# A Minibinder for a Bacterial LemA Family Protein

The target, a bacterial LemA family protein: MTMTKLFRTIILFSLMTTLFTNCGYNHIQELDEEVTASWAEVLNQYKRRADLVPNLVSAVKGFANQEKDIMKGIAEARAKIGSIQATPELVNNPESLKQFDQAQGQLGSALSRLLMIQENYPQLKSDQHFSDLMAQLEGTENRITVARNRFIKATKEFNVYIRKFPAVLTAKAFGYEAKATFTVEDQKTIENAPKVEF

The starting binder, 80 residues long: SNHDDEEELKESIKQFMEINKKFSEMEPDETLSLDQPIKIYHDKFKAVVEEKAKNGELTDQAILLLMMLLLFLEMILAIN

Predicted starting complex, target first:
Amino acid sequence: MTMTKLFRTIILFSLMTTLFTNCGYNHIQELDEEVTASWAEVLNQYKRRADLVPNLVSAVKGFANQEKDIMKGIAEARAKIGSIQATPELVNNPESLKQFDQAQGQLGSALSRLLMIQENYPQLKSDQHFSDLMAQLEGTENRITVARNRFIKATKEFNVYIRKFPAVLTAKAFGYEAKATFTVEDQKTIENAPKVEF
Amino acid sequence: SNHDDEEELKESIKQFMEINKKFSEMEPDETLSLDQPIKIYHDKFKAVVEEKAKNGELTDQAILLLMMLLLFLEMILAIN
């Protein structure tokens, strides 16, 4: 190896590593932003569902007052969600994320039990106000499913990309780490949210 | 540089890019730590380079490029 060949090889390596790092960084940023945006959408849909609860409770009390265990479950889940500050940064604290997601799952399950009992209360089932609220709940549950799936997909794409060569070198150099996502149990509970039948 | 030097450089770049392309197509483990996939890539790169160099399949410039990459991987693994 001549001295000229050595200098040329060093320059070529430096140029190639600079190009690899720059290209990988922009895509990492695009994927990271999609994770953030998709998480914000999950939070928006959870808030929309929680905002339906006071009107749902009021409508049910008028026709199905003896369903106190279901109503208590809804109230308890809503209160627990309200005690947790729902910020975009919630995903940076795994314990807080777990508690928030568990409370959301409890609310979803409690609301699904409400859908199942309407067959026993013809006056509730036929009430237009309740029917409108249940249609809104069904639409929101569908949007939650879509938002959660988008977040899971975004997180998987980010994690796969930053572990692949050569992007993994860029990710390590800039301090990126793989992101946690929802557990299989939590996803299964939310994806089986109730559908309204008439 | 002359024709022979230019042809050796082209072959060296080709050899470097072909080896890197094979590893860019590998499916990584789904660990949360990035150190494990980097170490796997480093160990596999080292084995491939050593085998091909022993068999005379690499130009001197390709060997140097790949050894510099191996040193770069070792440096990246040292970052906390």

The site on the target had two parts. An N-terminal helix presented K5 and the hydrophobic residues I10, L12, F13 and M16, which met helices 1 and 3 of the binder. A second patch, running from I162 to K172, combined basic side chains and accessible backbone with the nonpolar F165, V168 and L169. It was engaged mainly by binder helix 2 and the loop preceding it.

All structures and binding outcomes described here were predicted by a computer model, and none was measured experimentally. Each round made substitutions in the incumbent, the best design so far, and was judged against it.

## Round 1: Y41W+L73Y

Y41W+L73Y ranked far lower than the starting design and was discarded. Binder Y41, in helix 2, had hydrogen-bonded to the backbone of target R163 and F165 while resting against K164, F165 and V168. In helix 3, L73 had touched target L169. The variant could not be placed reliably on the target. Loss of the hydroxyl at 41, or added bulk at either position, may have been responsible.

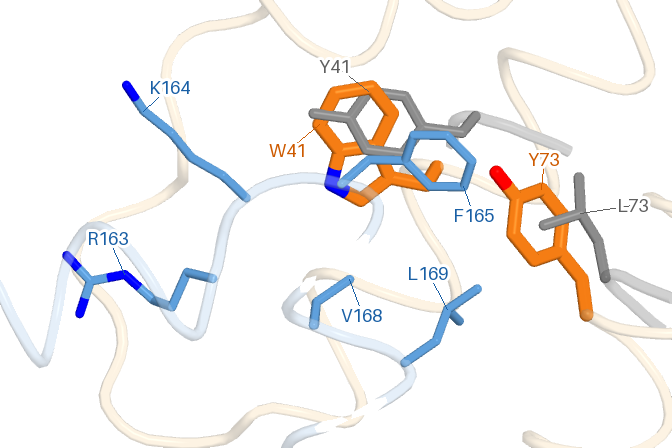
Y41W+L73Y near target R163, F165 and L169, with old side chains in gray, new ones in orange and target residues in blue. In every panel, a dashed line is a polar contact in that particular model; only those that persist from model to model count as bonds in the text.

## Round 2: Y41R+I76V

With Y41R+I76V, predicted affinity decreased, and the starting design stayed. No dependable model of the complex emerged. Arginine replaced the aromatic ring with a positive charge beside target R163 and K164, a plausible source of repulsion. Valine also shortened a helix 3 side chain that had leaned on target K172.

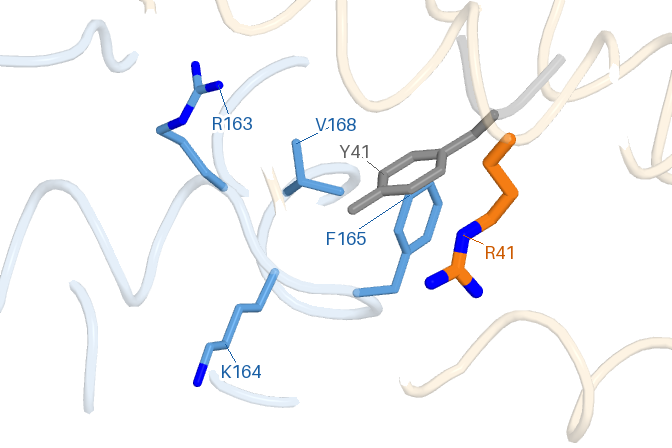
Y41R beside target R163, K164, F165 and V168.

## Round 3: E30P+F45M

E30P+F45M was far superior by the score and became the incumbent. In the binder loop, E30 had lain against target R163, whereas P30 formed a backbone hydrogen bond to it. In helix 2, M45 reached target F165, where F45 had made no lasting contact. Proline may have stiffened the loop into a suitable shape, and flexible methionine may have fitted the target ring better, but their contributions could not be separated.

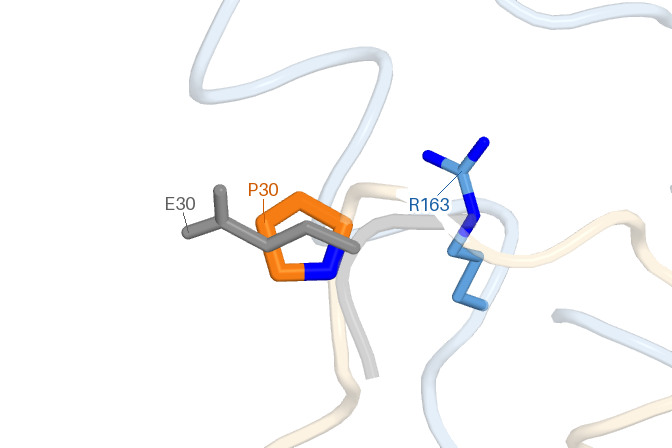
E30P next to target R163.

## Round 4: D35E+M45E

Predicted affinity decreased sharply with D35E+M45E, which was dropped. Binder D35, in helix 2, had formed a salt bridge with target K172, and M45 had covered F165. The variant's binding position was uncertain. Glutamate at 35 preserved the charge but changed its reach, while at 45 it brought a carboxylate to a nonpolar contact, probably at a cost in lost hydration.

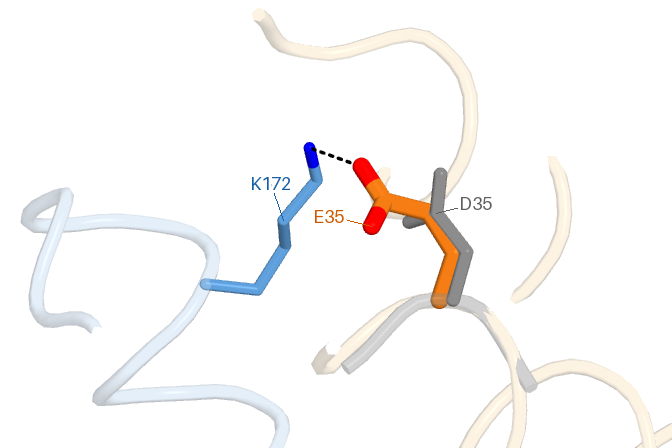
D35E next to target K172.

## Round 5: L32G+L34P

L32G+L34P was far inferior by the score, leaving the incumbent in place. The backbone of binder L32 had hydrogen-bonded to target R163, and L34, near the start of helix 2, had nestled among target I162, V168, A171 and K172. No convincing complex was predicted. Glycine could have loosened the loop, and proline would be expected to fill less of that hydrophobic niche.

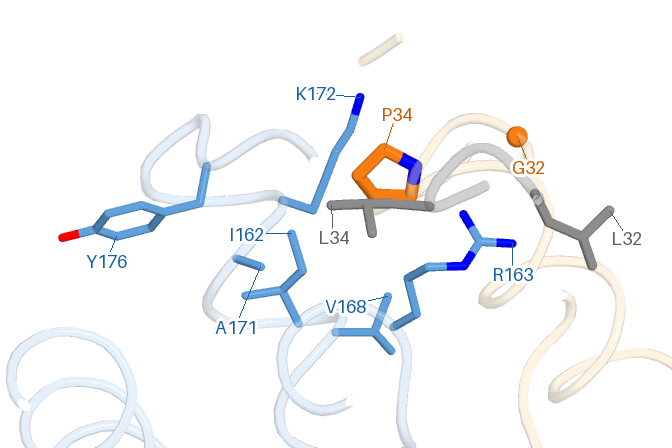
L32G+L34P among target I162, R163, V168, A171 and K172.

## Round 6: S24F+Y41W

S24F+Y41W ranked lower and was not kept. Binder S24, in helix 1, had only grazed target K164 and F165, while F24 contacted target F20 and P166. W41 lay against target F165 and L169 but lacked tyrosine's hydrogen bonds to the backbone. Target F165 also traded binder partners, losing N20 and M45 for M26 and P37. The new packing apparently failed to compensate for what was lost.

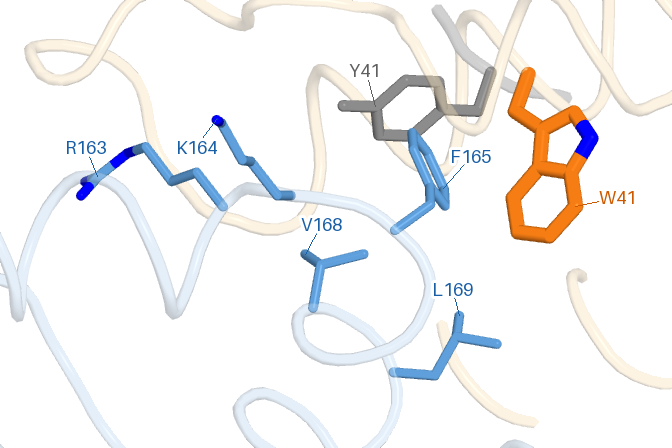
Y41W with target R163, K164, F165, V168 and L169.

## Round 7: D5H+L9I

D5H+L9I decreased predicted affinity and was set aside. In binder helix 1, the salt bridge from D5 to target K5 disappeared, and H5 merely brushed R8. I9 met target R8 more fully than L9 had, but binder I13 lost target L12. These losses may have outweighed gains elsewhere, including a hydrogen bond from binder Q61 to target T9.

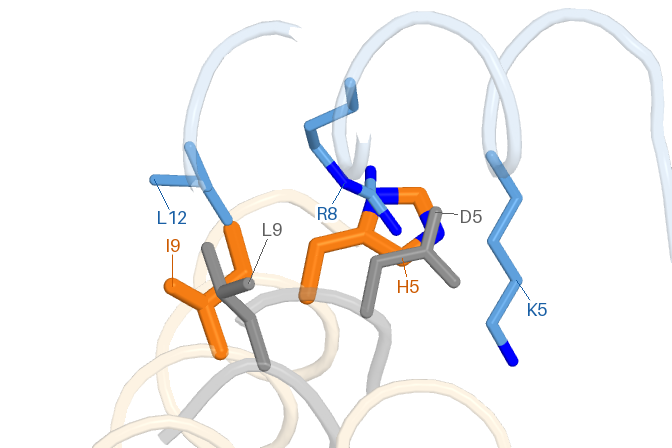
D5H+L9I alongside target K5, R8 and L12.

## Round 8: F23M+P30W

The F23M+P30W variant ranked far below the incumbent and was rejected. Binder F23, in helix 1, had contacted target F165, and the P30 backbone had bonded to R163. Without a reliable bound structure, the cause remained open. Methionine removed an aromatic partner for F165, while tryptophan exchanged proline's backbone restraint for bulk.

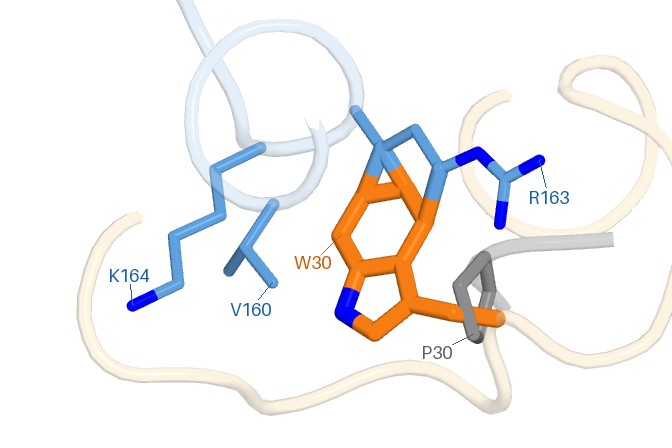
P30W near target V160, R163 and K164.

## Round 9: D29Y+P37M

Predicted affinity increased with D29Y+P37M, and both substitutions were carried forward. Loop residue 29 only skimmed target R163 before and after, and M37 rested on R163 as P37 had. Elsewhere, binder S24 gained a backbone hydrogen bond to target K164, and L34 reached R163. Removing a proline may have let helix 2 settle differently, although contacts at the substituted positions did not explain the result.

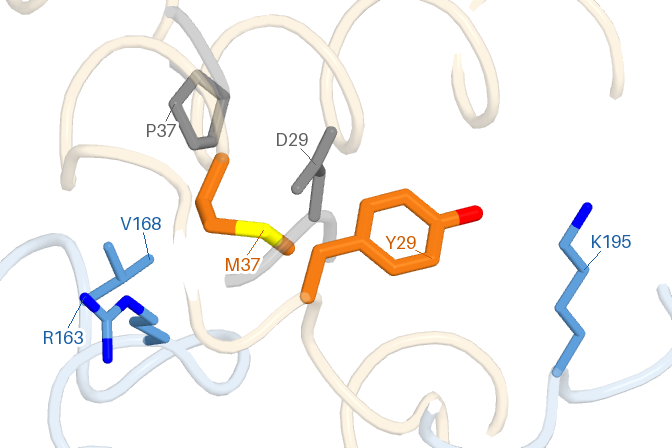
D29Y+P37M with target R163, V168 and K195.

## Round 10: Y29D+L73M

Y29D+L73M ranked higher and took over as the incumbent. The restored D29 remained marginal to target R163, so tyrosine there was evidently dispensable. Binder M73 spanned target F165 and L169, where leucine had touched only L169. Binder I79 also gained target A173, while the S24 hydrogen bond was lost. Methionine's longer reach offered a plausible explanation, though it was not tested alone.

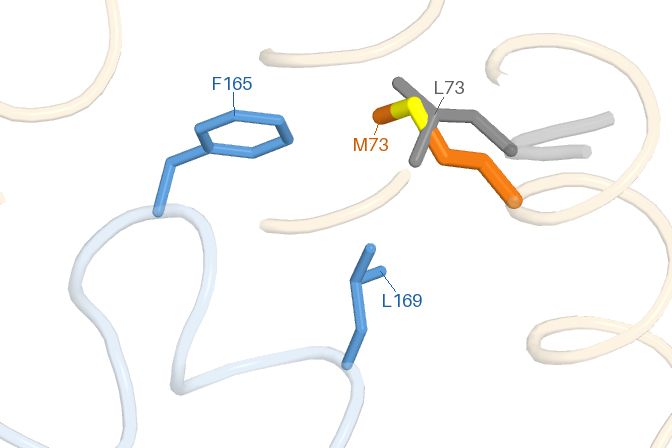
L73M beside target F165 and L169.

## Round 11: E8W+M26E

E8W+M26E left predicted affinity about the same, and the incumbent stood. In helix 1, W8 gave up the salt bridge from E8 to target K5 and found no stable partner. Loop residue 26 stayed at the fringe of target K164. The E8 bridge thus seemed expendable, unless the new negative charge near K164 offset its loss.

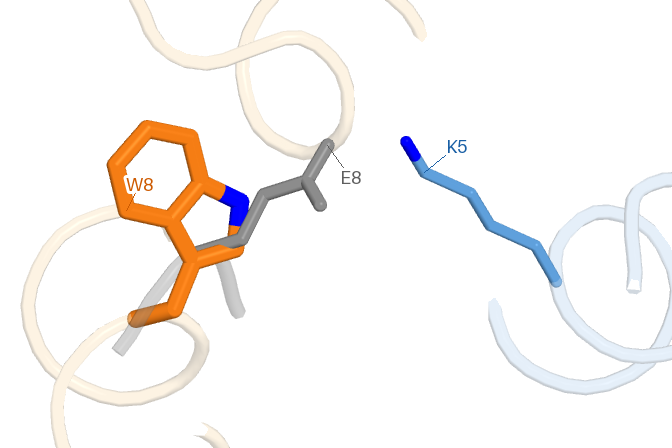
E8W and target K5.

## Round 12: D5E+M73Q

D5E+M73Q ranked roughly level with the incumbent and was not adopted. Binder E5 touched target K5 without the former salt bridge, and Q73 kept both of methionine's partners, F165 and L169. Among other shifts, target F165 gained binder L69 and lost N20. Glutamine resembles methionine in length and flexibility, which suggested that shape mattered more than strict hydrophobicity at 73.

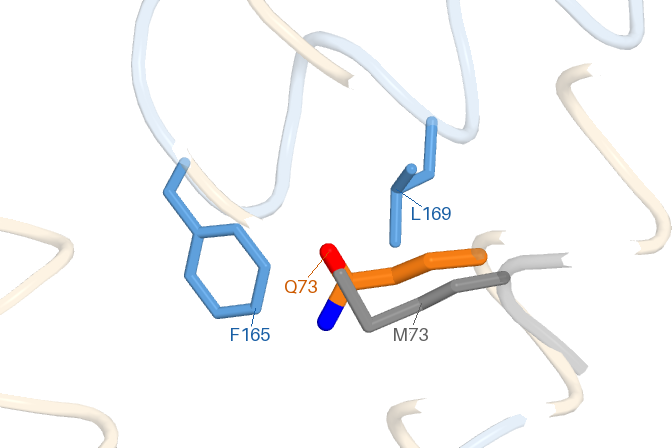
M73Q beside target F165 and L169.

## Round 13: M68F+L69E

By the score, M68F+L69E was comparable to the incumbent, which remained. In helix 3, F68 retained target I10 and F13 and added T9, while E69 still lay against F13. Binder L65 and F72 also picked up target L12 and F13, respectively. Either both substitutions were tolerated, or extra packing balanced the cost of a charge near a nonpolar surface.

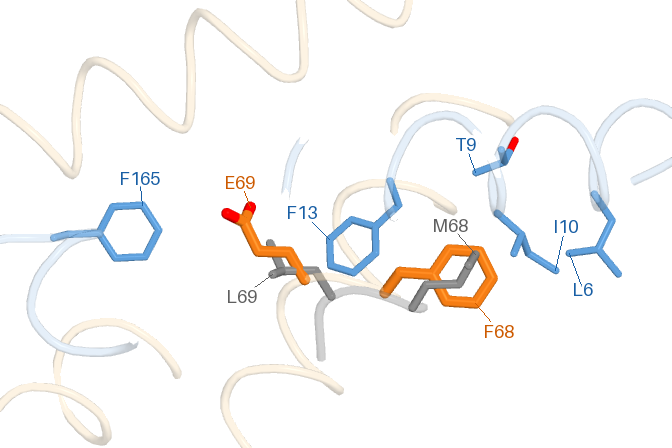
M68F+L69E with target T9, I10, F13 and F165.

## Round 14: L65E+L69F

Predicted affinity hardly changed with L65E+L69F, so neither was retained. Binder L65 had pressed against target T9 and F13, whereas E65 made only glancing contact with T9 and L12. F69 extended from target F13 to F165 and L169, linking the two parts of the site. This may have offset the looser fit at 65 and the loss of contacts from binder L9 and Q61.

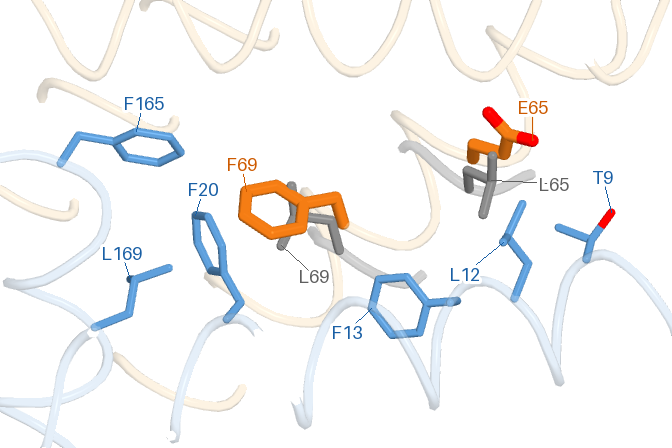
L65E+L69F among target T9, L12, F13, F165 and L169.

## Round 15: F23Y+S24E

F23Y+S24E ranked about equal to the incumbent and did not replace it. Binder Y23 preserved the aromatic contact with target F165, and E24 met that ring more fully than serine had. Binder I79 shifted its packing from target A173 to K172. This edge of helix 1 appeared to accommodate added polar groups.

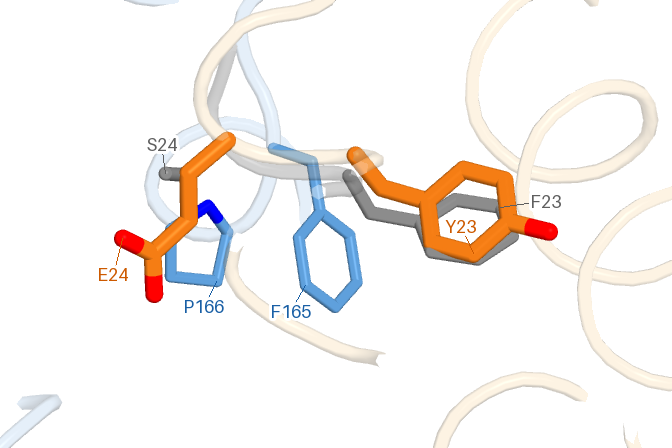
F23Y+S24E near target F165 and P166.

## The resulting design: E30P+P37M+F45M+L73M

The best design overall came from round 10: SNHDDEEELKESIKQFMEINKKFSEMEPDPTLSLDQMIKIYHDKMKAVVEEKAKNGELTDQAILLLMMLLLFMEMILAIN

It ranked far higher than the start, and its interface was predicted with confidence. All four retained substitutions contacted target R163 or F165.

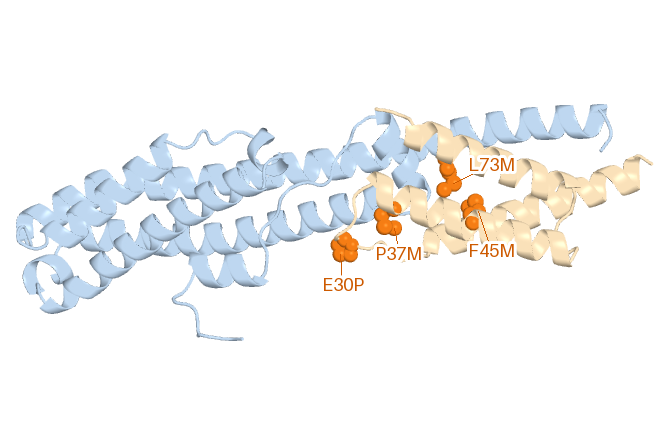
The final complex, with the target in pale blue, the binder in pale orange and the side chains of E30P+P37M+F45M+L73M as orange spheres.

## What the predictions favored

The interface centered on target R163 to F165, where the predictions favored backbone hydrogen bonds surrounded by nonpolar packing. Binder Y41 supplied both, and every variant carrying tryptophan or arginine there ranked lower. The preferred binder loop bonded to R163 through P30 and L32, with L34 filling the adjacent hydrophobic niche and D35 pairing with target K172. Flexible, unbranched side chains suited positions 37, 45 and 73: methionine in the best design, with glutamine tolerated at 73. Position 23 accommodated either phenylalanine or tyrosine.

Along the target's N-terminal helix, requirements appeared looser. The best design offered hydrophobic residues at binder positions 65, 68 and 69, yet glutamate at 65 or 69 was tolerated alongside a new phenylalanine. Either salt bridge to target K5 could be lost without a clear penalty, although the variant with histidine at 5 ranked lower.

Because substitutions came in pairs, these individual preferences remained inferences. On that basis, the changes to avoid were replacing Y41, putting a negative charge at 45, removing the ring at 23, and disturbing P30, L32 or L34.